# Side-chain replacements in a nanobody designed against AseR

The target is the HTH-type transcriptional repressor AseR from Gammaproteobacteria.

Target sequence: MDARSTVPEYEIDEPSAGFSPIVLFRALSDELRLITLLLIRRERELCVCELTEAFEVSQPKVSRHLAILRDTGLVATERRGQWVYYSINPDLPAWVLRVLDETAAHNEALIQSPLAKLGALAERSAPRCS

Starting nanobody, numbered sequentially along the chain: QVQLVESGGGLVQAGGSLRLSCAASGRDTIIAIMGWFRQAPGKERDIVAAINLIINKTYYADSVKGRFTISRDNAKNTVYLQMNSLKPEDTAVYYCNARALRAADFEYVESWGQGTQVTVSS

The two are predicted to dock like this:
Amino acid sequence: MDARSTVPEYEIDEPSAGFSPIVLFRALSDELRLITLLLIRRERELCVCELTEAFEVSQPKVSRHLAILRDTGLVATERRGQWVYYSINPDLPAWVLRVLDETAAHNEALIQSPLAKLGALAERSAPRCS
Amino acid sequence: QVQLVESGGGLVQAGGSLRLSCAASGRDTIIAIMGWFRQAPGKERDIVAAINLIINKTYYADSVKGRFTISRDNAKNTVYLQMNSLKPEDTAVYYCNARALRAADFEYVESWGQGTQVTVSS
Repeated sequence: MDARSTVPEYEIDEPSAGFSPIVLFRALSDELRLITLLLIRRERELCVCELTEAFEVSQPKVSRHLAILRDTGLVATERRGQWVYYSINPDLPAWVLRVLDETAAHNEALIQSPLAKLGALAERSAPRCS
Repeated sequence: QVQLVESGGGLVQAGGSLRLSCAASGRDTIIAIMGWFRQAPGKERDIVAAINLIINKTYYADSVKGRFTISRDNAKNTVYLQMNSLKPEDTAVYYCNARALRAADFEYVESWGQGTQVTVSS
């Protein structure tokens, strides 16, 4: 809900809650952060252990990039038991989501390997984050 | 590195008000989150309030909700903590904190102020 909608009669082109393009593109200028964000968008939500398996990099490195994505407002978090799940921030303006979706649509090879590894995790019938 | 300068502490009677300020300065950084922590003698340093300067979202510890308000100066990297209805339990050293991203490499850095004493007498 946009809390700034207080004069509907004169609200013709109220800008979406702004998101800095500079912040967005700087956040996405790291390959791991870009792929992480695209995976989260596609999978709806992921936790650090799933991302660690998908990238085969250390959990502290994955956690550092997730913190950057959270602190810049690109992802939101939800605690479920001992695990934190990351999802795309639902308050992001549509143009940001379109940038992510267009990037994914035209660069499928970028996420192919980590996406396949996420699929292999699901096929092993193990809890994703136990 | 981000440098933080706090001001506004002091002695006040219970029920009174104080306004803390924290001015941030630094080279080539994007300051993402600024906030206030407090530490009473013999206690851990606990979060009081924070504001995400990128998305303008605020966070408050339960113990201060409804009494404290964090805000920002849009023209500068300065945040304020308006503390109303102060209680003796609010007595502590209050520290400003900033979490920032260096523009050149987008590496995360955290900075702390030197602290300002707030004393609430009964």

All structures and binding outcomes here are computed predictions, and none has been checked by experiment.

## Step 1: A32->G

Binder A32, in CDR1, only grazes target D71. If we introduce A32->G, the prediction is looser binding than for the starting design, which remains the reference (the best design so far). The variant has no reliable placement on the target. Glycine removes the methyl group and frees the backbone, which may unsettle the loop.

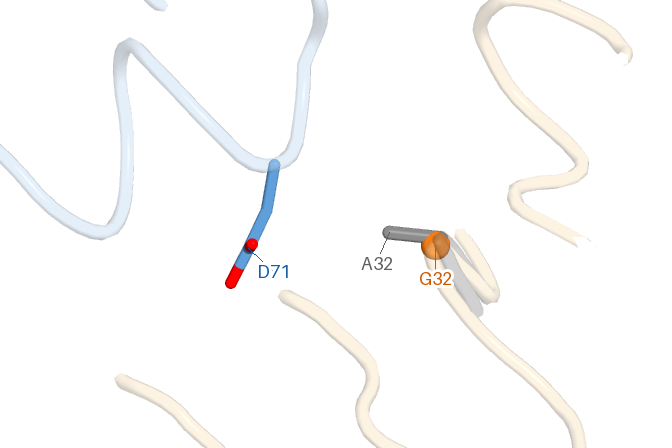
A32->G overlaid on the reference pose near target D71, with the old side chain gray, the new one orange and target residues blue. In every panel, a dashed line is a polar contact in that particular model; the discussion ignores those that don't recur across predictions.

## Step 2: I30->G/N52->R

Binder I30 (CDR1) lightly brushes target V23 and R26, while N52 (CDR2) hydrogen-bonds to the backbone of target D71. The I30->G/N52->R variant shows sharply reduced predicted binding and is discarded. No dependable complex emerges. Arginine may be too long to reproduce the asparagine's hydrogen bond, although the glycine could also be responsible.

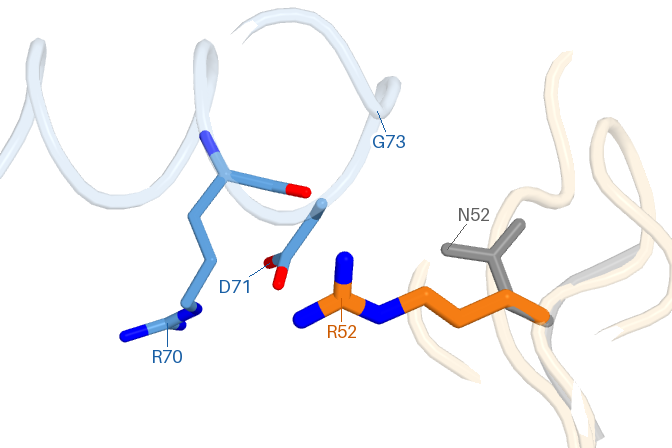
N52->R overlaid on the reference pose near target R70, D71 and G73.

## Step 3: I33->V

Binder I33, in CDR1, rests against target D71. Following I33->V, predicted binding is essentially unaltered, and the reference stands. Valine keeps the contact, suggesting that isoleucine's extra carbon is dispensable. The nanobody repositions: its A32 meets target D71, I55 meets target F19, and K57 forms a salt bridge with target D91, with no net benefit.

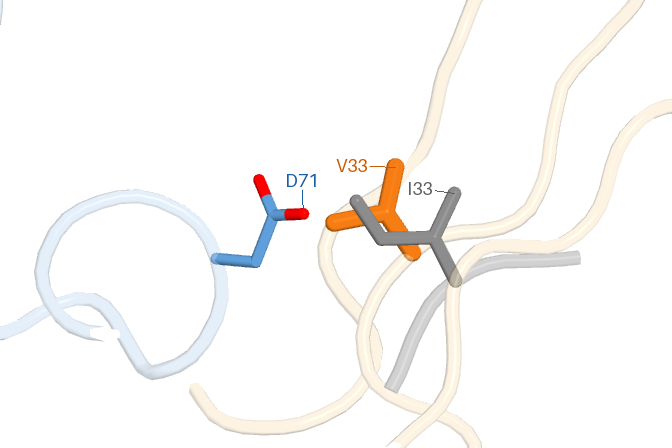
I33->V beside target D71.

## Step 4: A32->L/I33->V/A103->R

Binder A32 and I33 adjoin target D71, and A103, in CDR3, just reaches target R26. With A32->L/I33->V/A103->R, we see tighter predicted binding, and this variant becomes the reference.

L32 lies against target D71 and T72, V33 retains D71, and R103 makes a backbone hydrogen bond to target R26. In the adjusted pose, binder I54 gains target F19 and Y108 gains target A67. Since I33->V alone is neutral, the gain plausibly comes from leucine covering more of the helix, the new hydrogen bond, or both.

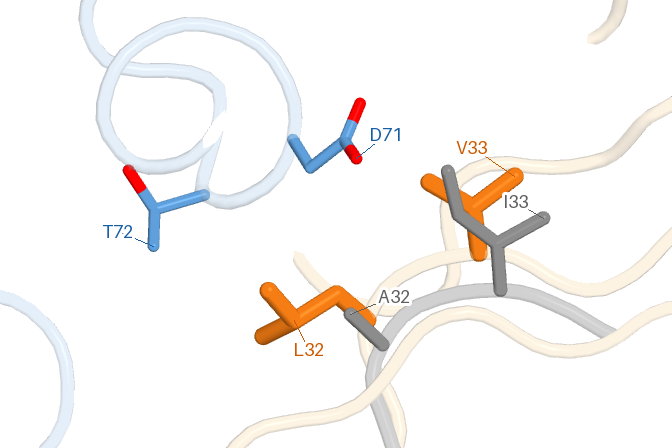
A32->L and I33->V beside target D71 and T72.

## Step 5: V33->R/Y108->P

Binder V33 touches target D71. Y108, in CDR3, covers target A67, I68 and D71 and hydrogen-bonds to D71. The V33->R/Y108->P variant shows reduced predicted binding and is not kept.

Both positions lose D71. R33 instead engages the target's N-terminal S5 and V7, while P108 touches target M1 and I68. Binder F37, I47 and I55 also reach the N-terminal region. These contacts with a possibly flexible tail seem a poor exchange for those on the helix.

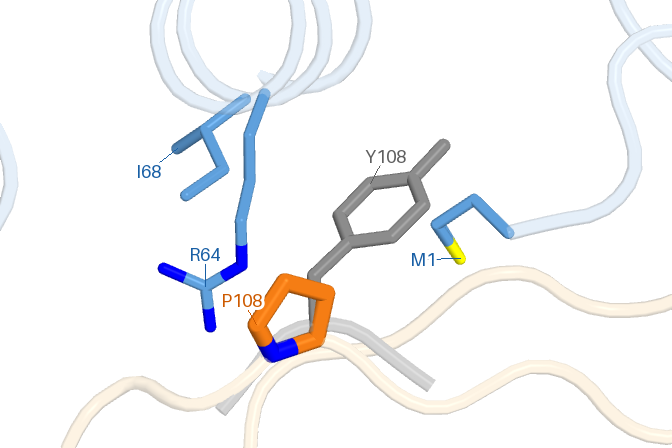
Y108->P near target M1, R64 and I68, with the old binder overlaid on the new pose.

## Step 6: I55->E/R99->M

Binder I55 (CDR2) contacts target F19 and G73. R99 (CDR3) forms a salt bridge with target D71, despite lying near the positive target R70. Following I55->E/R99->M, predicted binding is greatly reduced, so the reference is retained. The model finds no convincing arrangement. Placing a charge beside F19 and removing the salt bridge could each be costly.

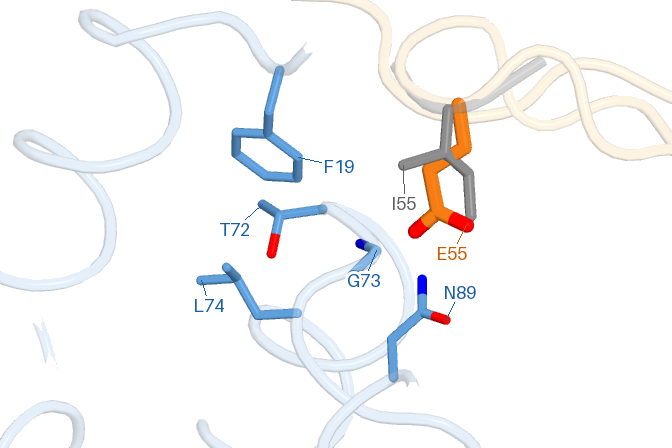
I55->E overlaid on the reference pose near target F19, T72 and G73.

## Step 7: L32->S

Binder L32 spans target D71 and T72. If we introduce L32->S, we see looser predicted binding and keep leucine. Serine reaches only D71. Binder Y108 loses its packing against target A67 and D71, though F106 picks up target I68. A small polar side chain apparently cannot supply leucine's coverage of the helix.

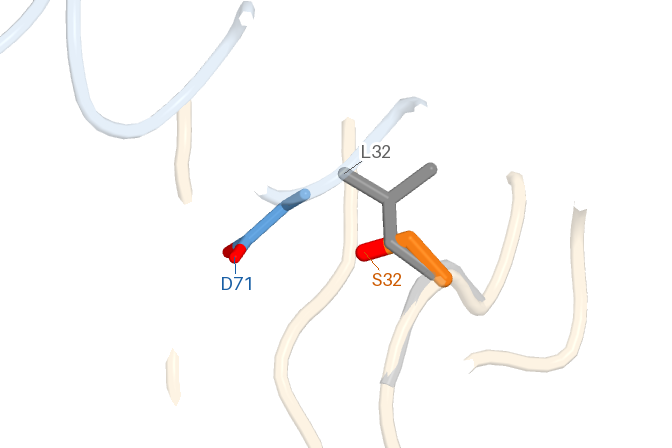
L32->S beside target D71, with the old binder overlaid on the new pose.

## Step 8: N56->S

Binder N56, in CDR2, has no persistent contact with the target. The N56->S variant shows practically unchanged predicted binding and is not carried forward. Serine makes no lasting contact either, as expected when small polar residues are exchanged outside the interface.

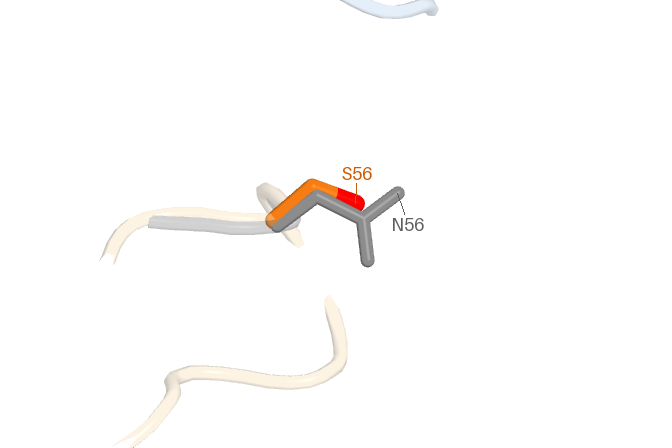
N56->S, with the old binder overlaid on the new pose and no target residue close enough to draw.

## Step 9: L32->I

This replacement swaps binder L32, which contacts target D71 and T72, for its isomer. Following L32->I, predicted binding is markedly reduced, and leucine stays.

I32 keeps only D71, and the nanobody moves. Binder V33, I54 and I55 lose target D71, F19 and G73, respectively, while F106 gains target I68 and T72. Isoleucine branches closer to the backbone, so shape probably matters here as well as hydrophobicity.

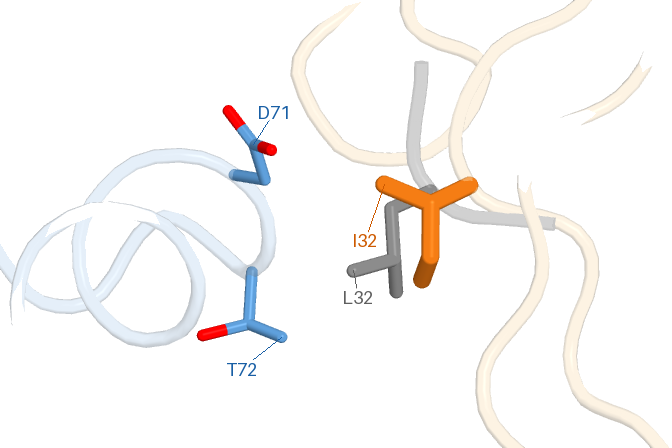
L32->I beside target D71 and T72.

## Step 10: V33->R/R99->E

Binder V33 and R99 both engage target D71, through packing and a salt bridge, respectively. With V33->R/R99->E, the model predicts much looser binding, and the reference holds. No credible binding mode is found. Glutamate might suit target R70 but would repel D71, and arginine may crowd position 33. The two effects cannot be separated.

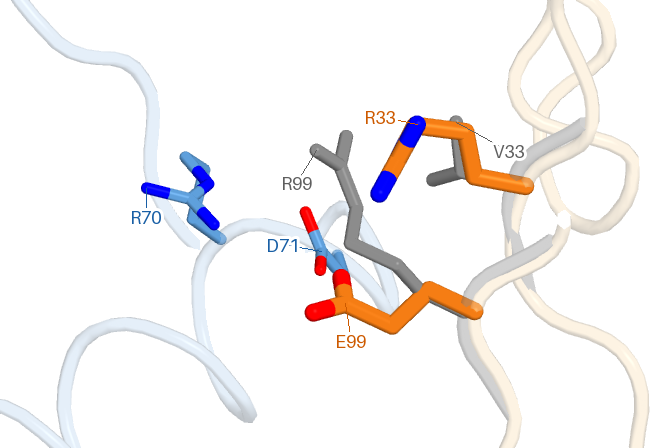
V33->R and R99->E overlaid on the reference pose near target R70 and D71.

## Step 11: L101->P

Binder L101, in CDR3, leans on target I68. The L101->P variant shows far weaker predicted binding and is set aside. Its position on the target is uncertain. Proline restricts the backbone and lacks an amide hydrogen, so it may distort the loop that carries several contacting residues.

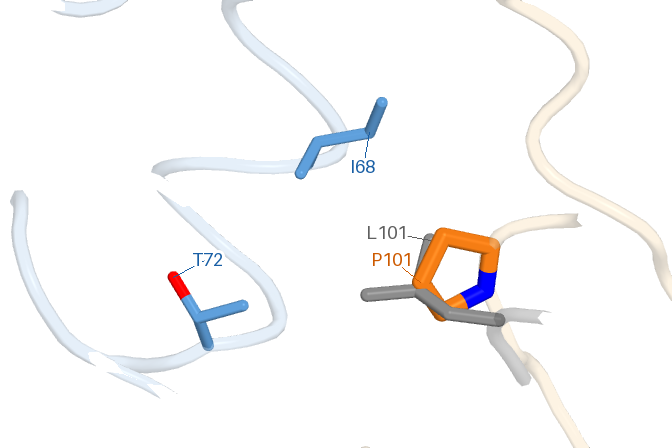
L101->P overlaid on the reference pose near target I68 and T72.

## Step 12: I54->F/R99->K/L101->P

Binder I54 (CDR2) touches target F19 and T72, R99 pairs with target D71, and L101 meets target I68. Following I54->F/R99->K/L101->P, predicted binding is severely reduced, and all are dropped. No well-defined complex forms in the model. L101->P alone does comparable damage, so little can be inferred about the phenylalanine or lysine.

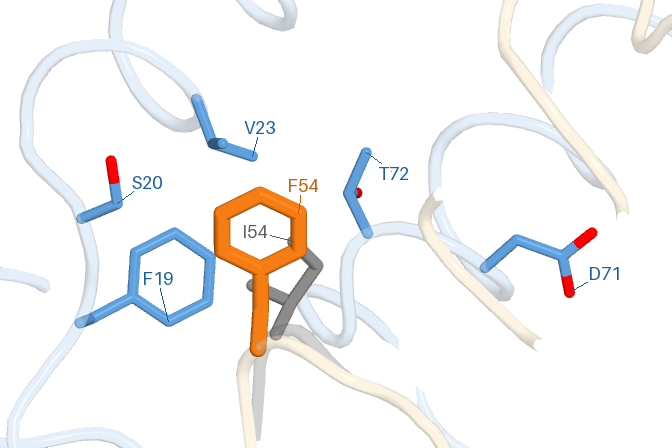
I54->F overlaid on the reference pose near target F19, V23 and T72.

## Step 13: L32->I/R99->E

Binder L32 sits against target D71 and T72, and R99 offsets the charge of D71. If we introduce L32->I/R99->E, the expected result is much looser binding, leaving the reference in place. L32->I alone is already harmful but still yields a pose. This pair yields no trustworthy one, which suggests that the charge reversal adds a penalty.

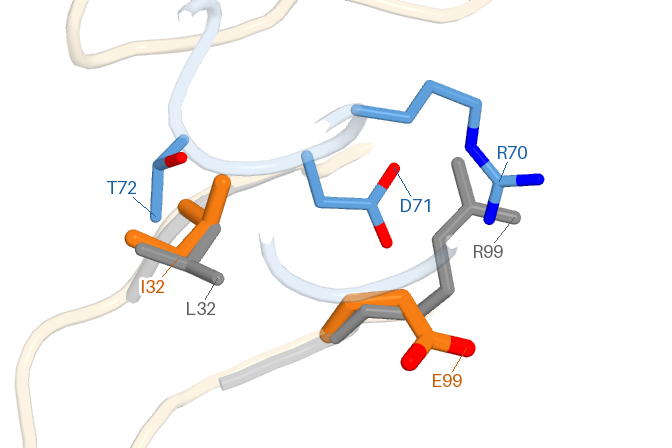
L32->I and R99->E overlaid on the reference pose near target R70, D71 and T72.

## Step 14: R99->E/R103->L/Y108->P

In CDR3, R99 bridges to target D71, R103 makes a backbone hydrogen bond to target R26, and Y108 contacts target A67, I68 and D71. The R99->E/R103->L/Y108->P variant shows greatly reduced predicted binding and is not adopted. It cannot be placed reliably. Losing both the salt bridge and tyrosine's hydrogen bond to D71 is a plausible cause, but no replacement is isolated.

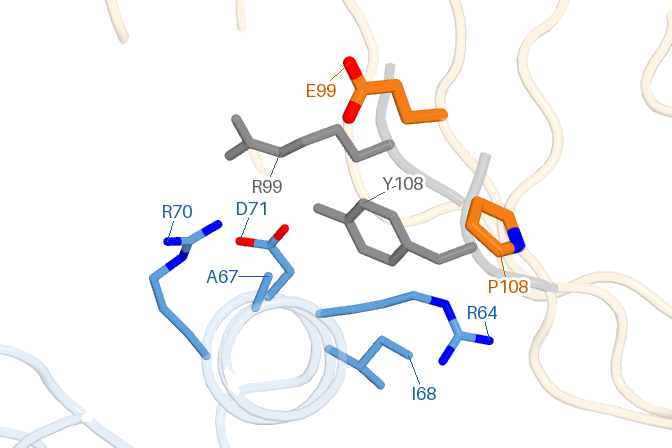
R99->E and Y108->P near target R64, A67, I68, R70 and D71.

## Step 15: Y108->L/V109->I

Binder Y108 lies along target A67, I68 and D71 and hydrogen-bonds to D71, whereas its neighbor V109 makes no consistent contact. Following Y108->L/V109->I, predicted binding is enhanced, and this variant becomes the reference.

L108 touches only target A67, I109 stays off the interface, and binder F106 gains target I68. Tyrosine's hydrogen bond is therefore dispensable in this setting. A smaller side chain may let CDR3 settle better, although I109 could contribute indirectly.

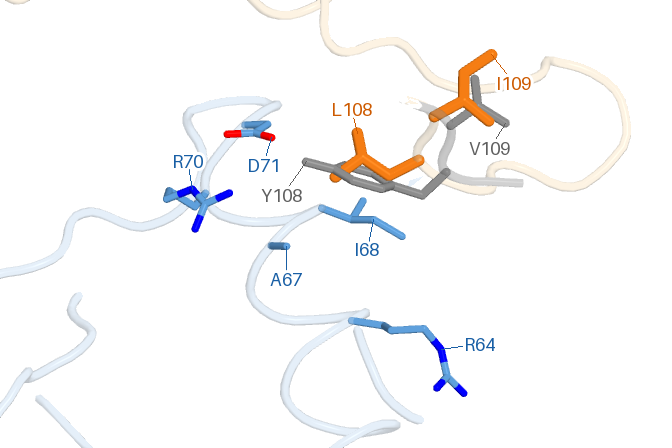
Y108->L and V109->I near target R64, A67, I68, R70 and D71.

## Step 16: I55->M/F106->L/L108->I

Binder I55 contacts target F19 and G73, and L108 contacts target A67. F106, in CDR3, spreads across target R26, A27, R33 and I68. With I55->M/F106->L/L108->I, we see far looser predicted binding, so the reference is kept.

In an altered pose, M55 extends to target D91 and L92, I108 moves to target I68 and D71, and L106 retains only target R26. Binder L101 loses target I68, while E107 forms a salt bridge with target R64. Loss of the broad aromatic ring is a likely cause, though it is not tested alone.

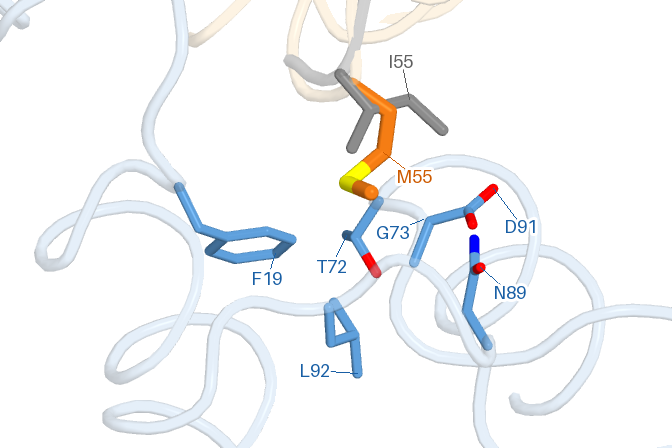
I55->M near target F19, G73, D91 and L92, with the old binder overlaid on the new pose.

## Step 17: R99->K/L101->F

Binder R99 both lies against target D71 and forms a salt bridge with it, while L101 touches target I68. The R99->K/L101->F variant shows strongly reduced predicted binding and is discarded.

K99 keeps the salt bridge but not the packing, and F101 reaches target I68 and T72. As the nanobody reorients, its I54 gains target V23, but F106 loses target I68 and L108 loses target A67. The larger ring may displace its neighbors, or lysine may fit less well than arginine.

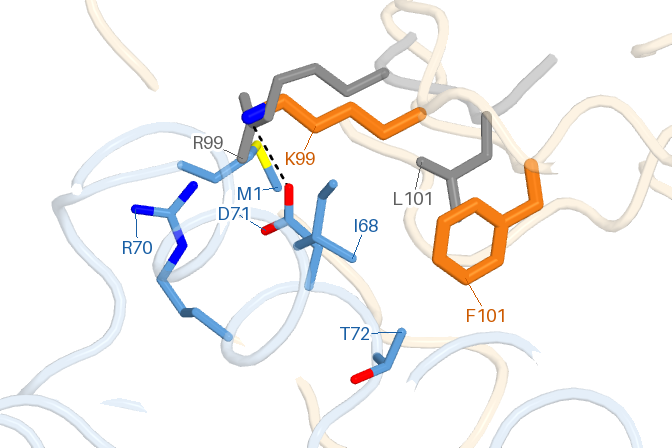
R99->K and L101->F near target I68, R70, D71 and T72.

## Step 18: L101->V

Binder L101 again starts in contact with target I68. Following L101->V, predicted binding is enhanced, and the replacement is carried forward.

Valine has no stable contact of its own. Binder F106 gives up target R33 but gains T72, I54 gains target V23, and E107 pairs with target R64. A compact residue may make room for its neighbors without imposing proline's backbone constraint.

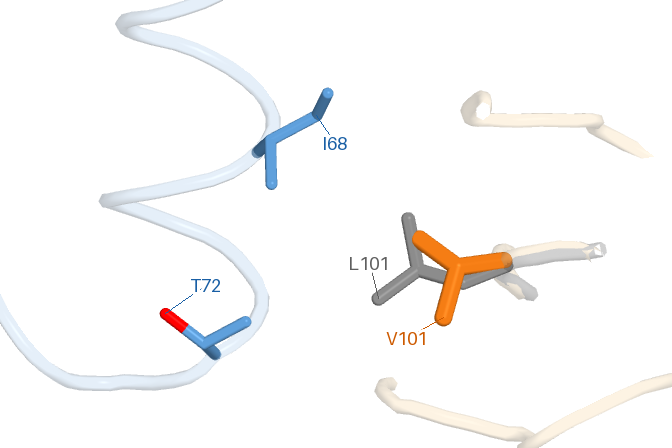
L101->V near target I68 and T72.

## Final design

The best design comes from step 18 and carries A32->L/I33->V/L101->V/A103->R/Y108->L/V109->I. Its interface is modelled with confidence, and its predicted binding is far better than that of the starting nanobody.

Final sequence: QVQLVESGGGLVQAGGSLRLSCAASGRDTIILVMGWFRQAPGKERDIVAAINLIINKTYYADSVKGRFTISRDNAKNTVYLQMNSLKPEDTAVYYCNARAVRRADFELIESWGQGTQVTVSS

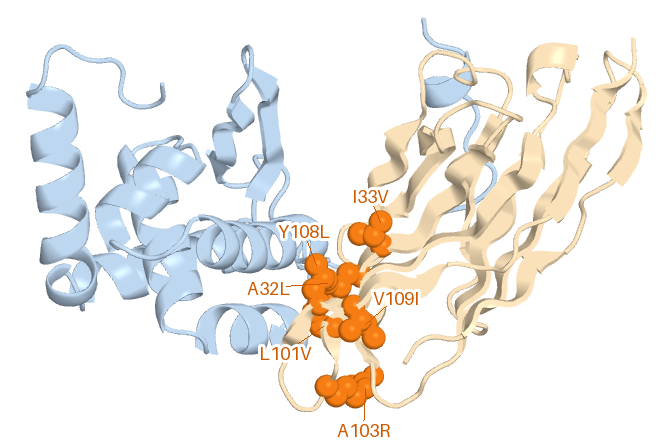
The final complex, with the target pale blue, the binder pale orange and side chains that differ from the start shown as orange spheres.

## What the predictions favor against AseR

The predicted interface centers on the target helix bearing D71. The predictions favor surrounding this aspartate with leucine at binder position 32, valine or isoleucine at 33, asparagine at 52 for the backbone hydrogen bond, and arginine at 99 for the salt bridge. Every variant that replaces N52 or R99 fares much worse, though each also carries other replacements.

Nonpolar binder side chains cover the adjoining surface: I54 and I55 at target F19, the aromatic F106 across target R26, A27, I68 and T72, and L108 at target A67. Binder K57 and E107 add salt bridges to target D91 and R64, and R103 adds a backbone hydrogen bond to target R26. Position 101 does best with compact valine, and position 56 tolerates serine.

The clearest things to avoid are glycine, serine or isoleucine at binder position 32 and proline at 101. Combined replacements also argue, less directly, against arginine at 33, glutamate at 55 or 99, phenylalanine at 101, a smaller residue at 106 and proline at 108. Overall, the predictions favor side chains that leave room for their neighbors over those that simply add contacts.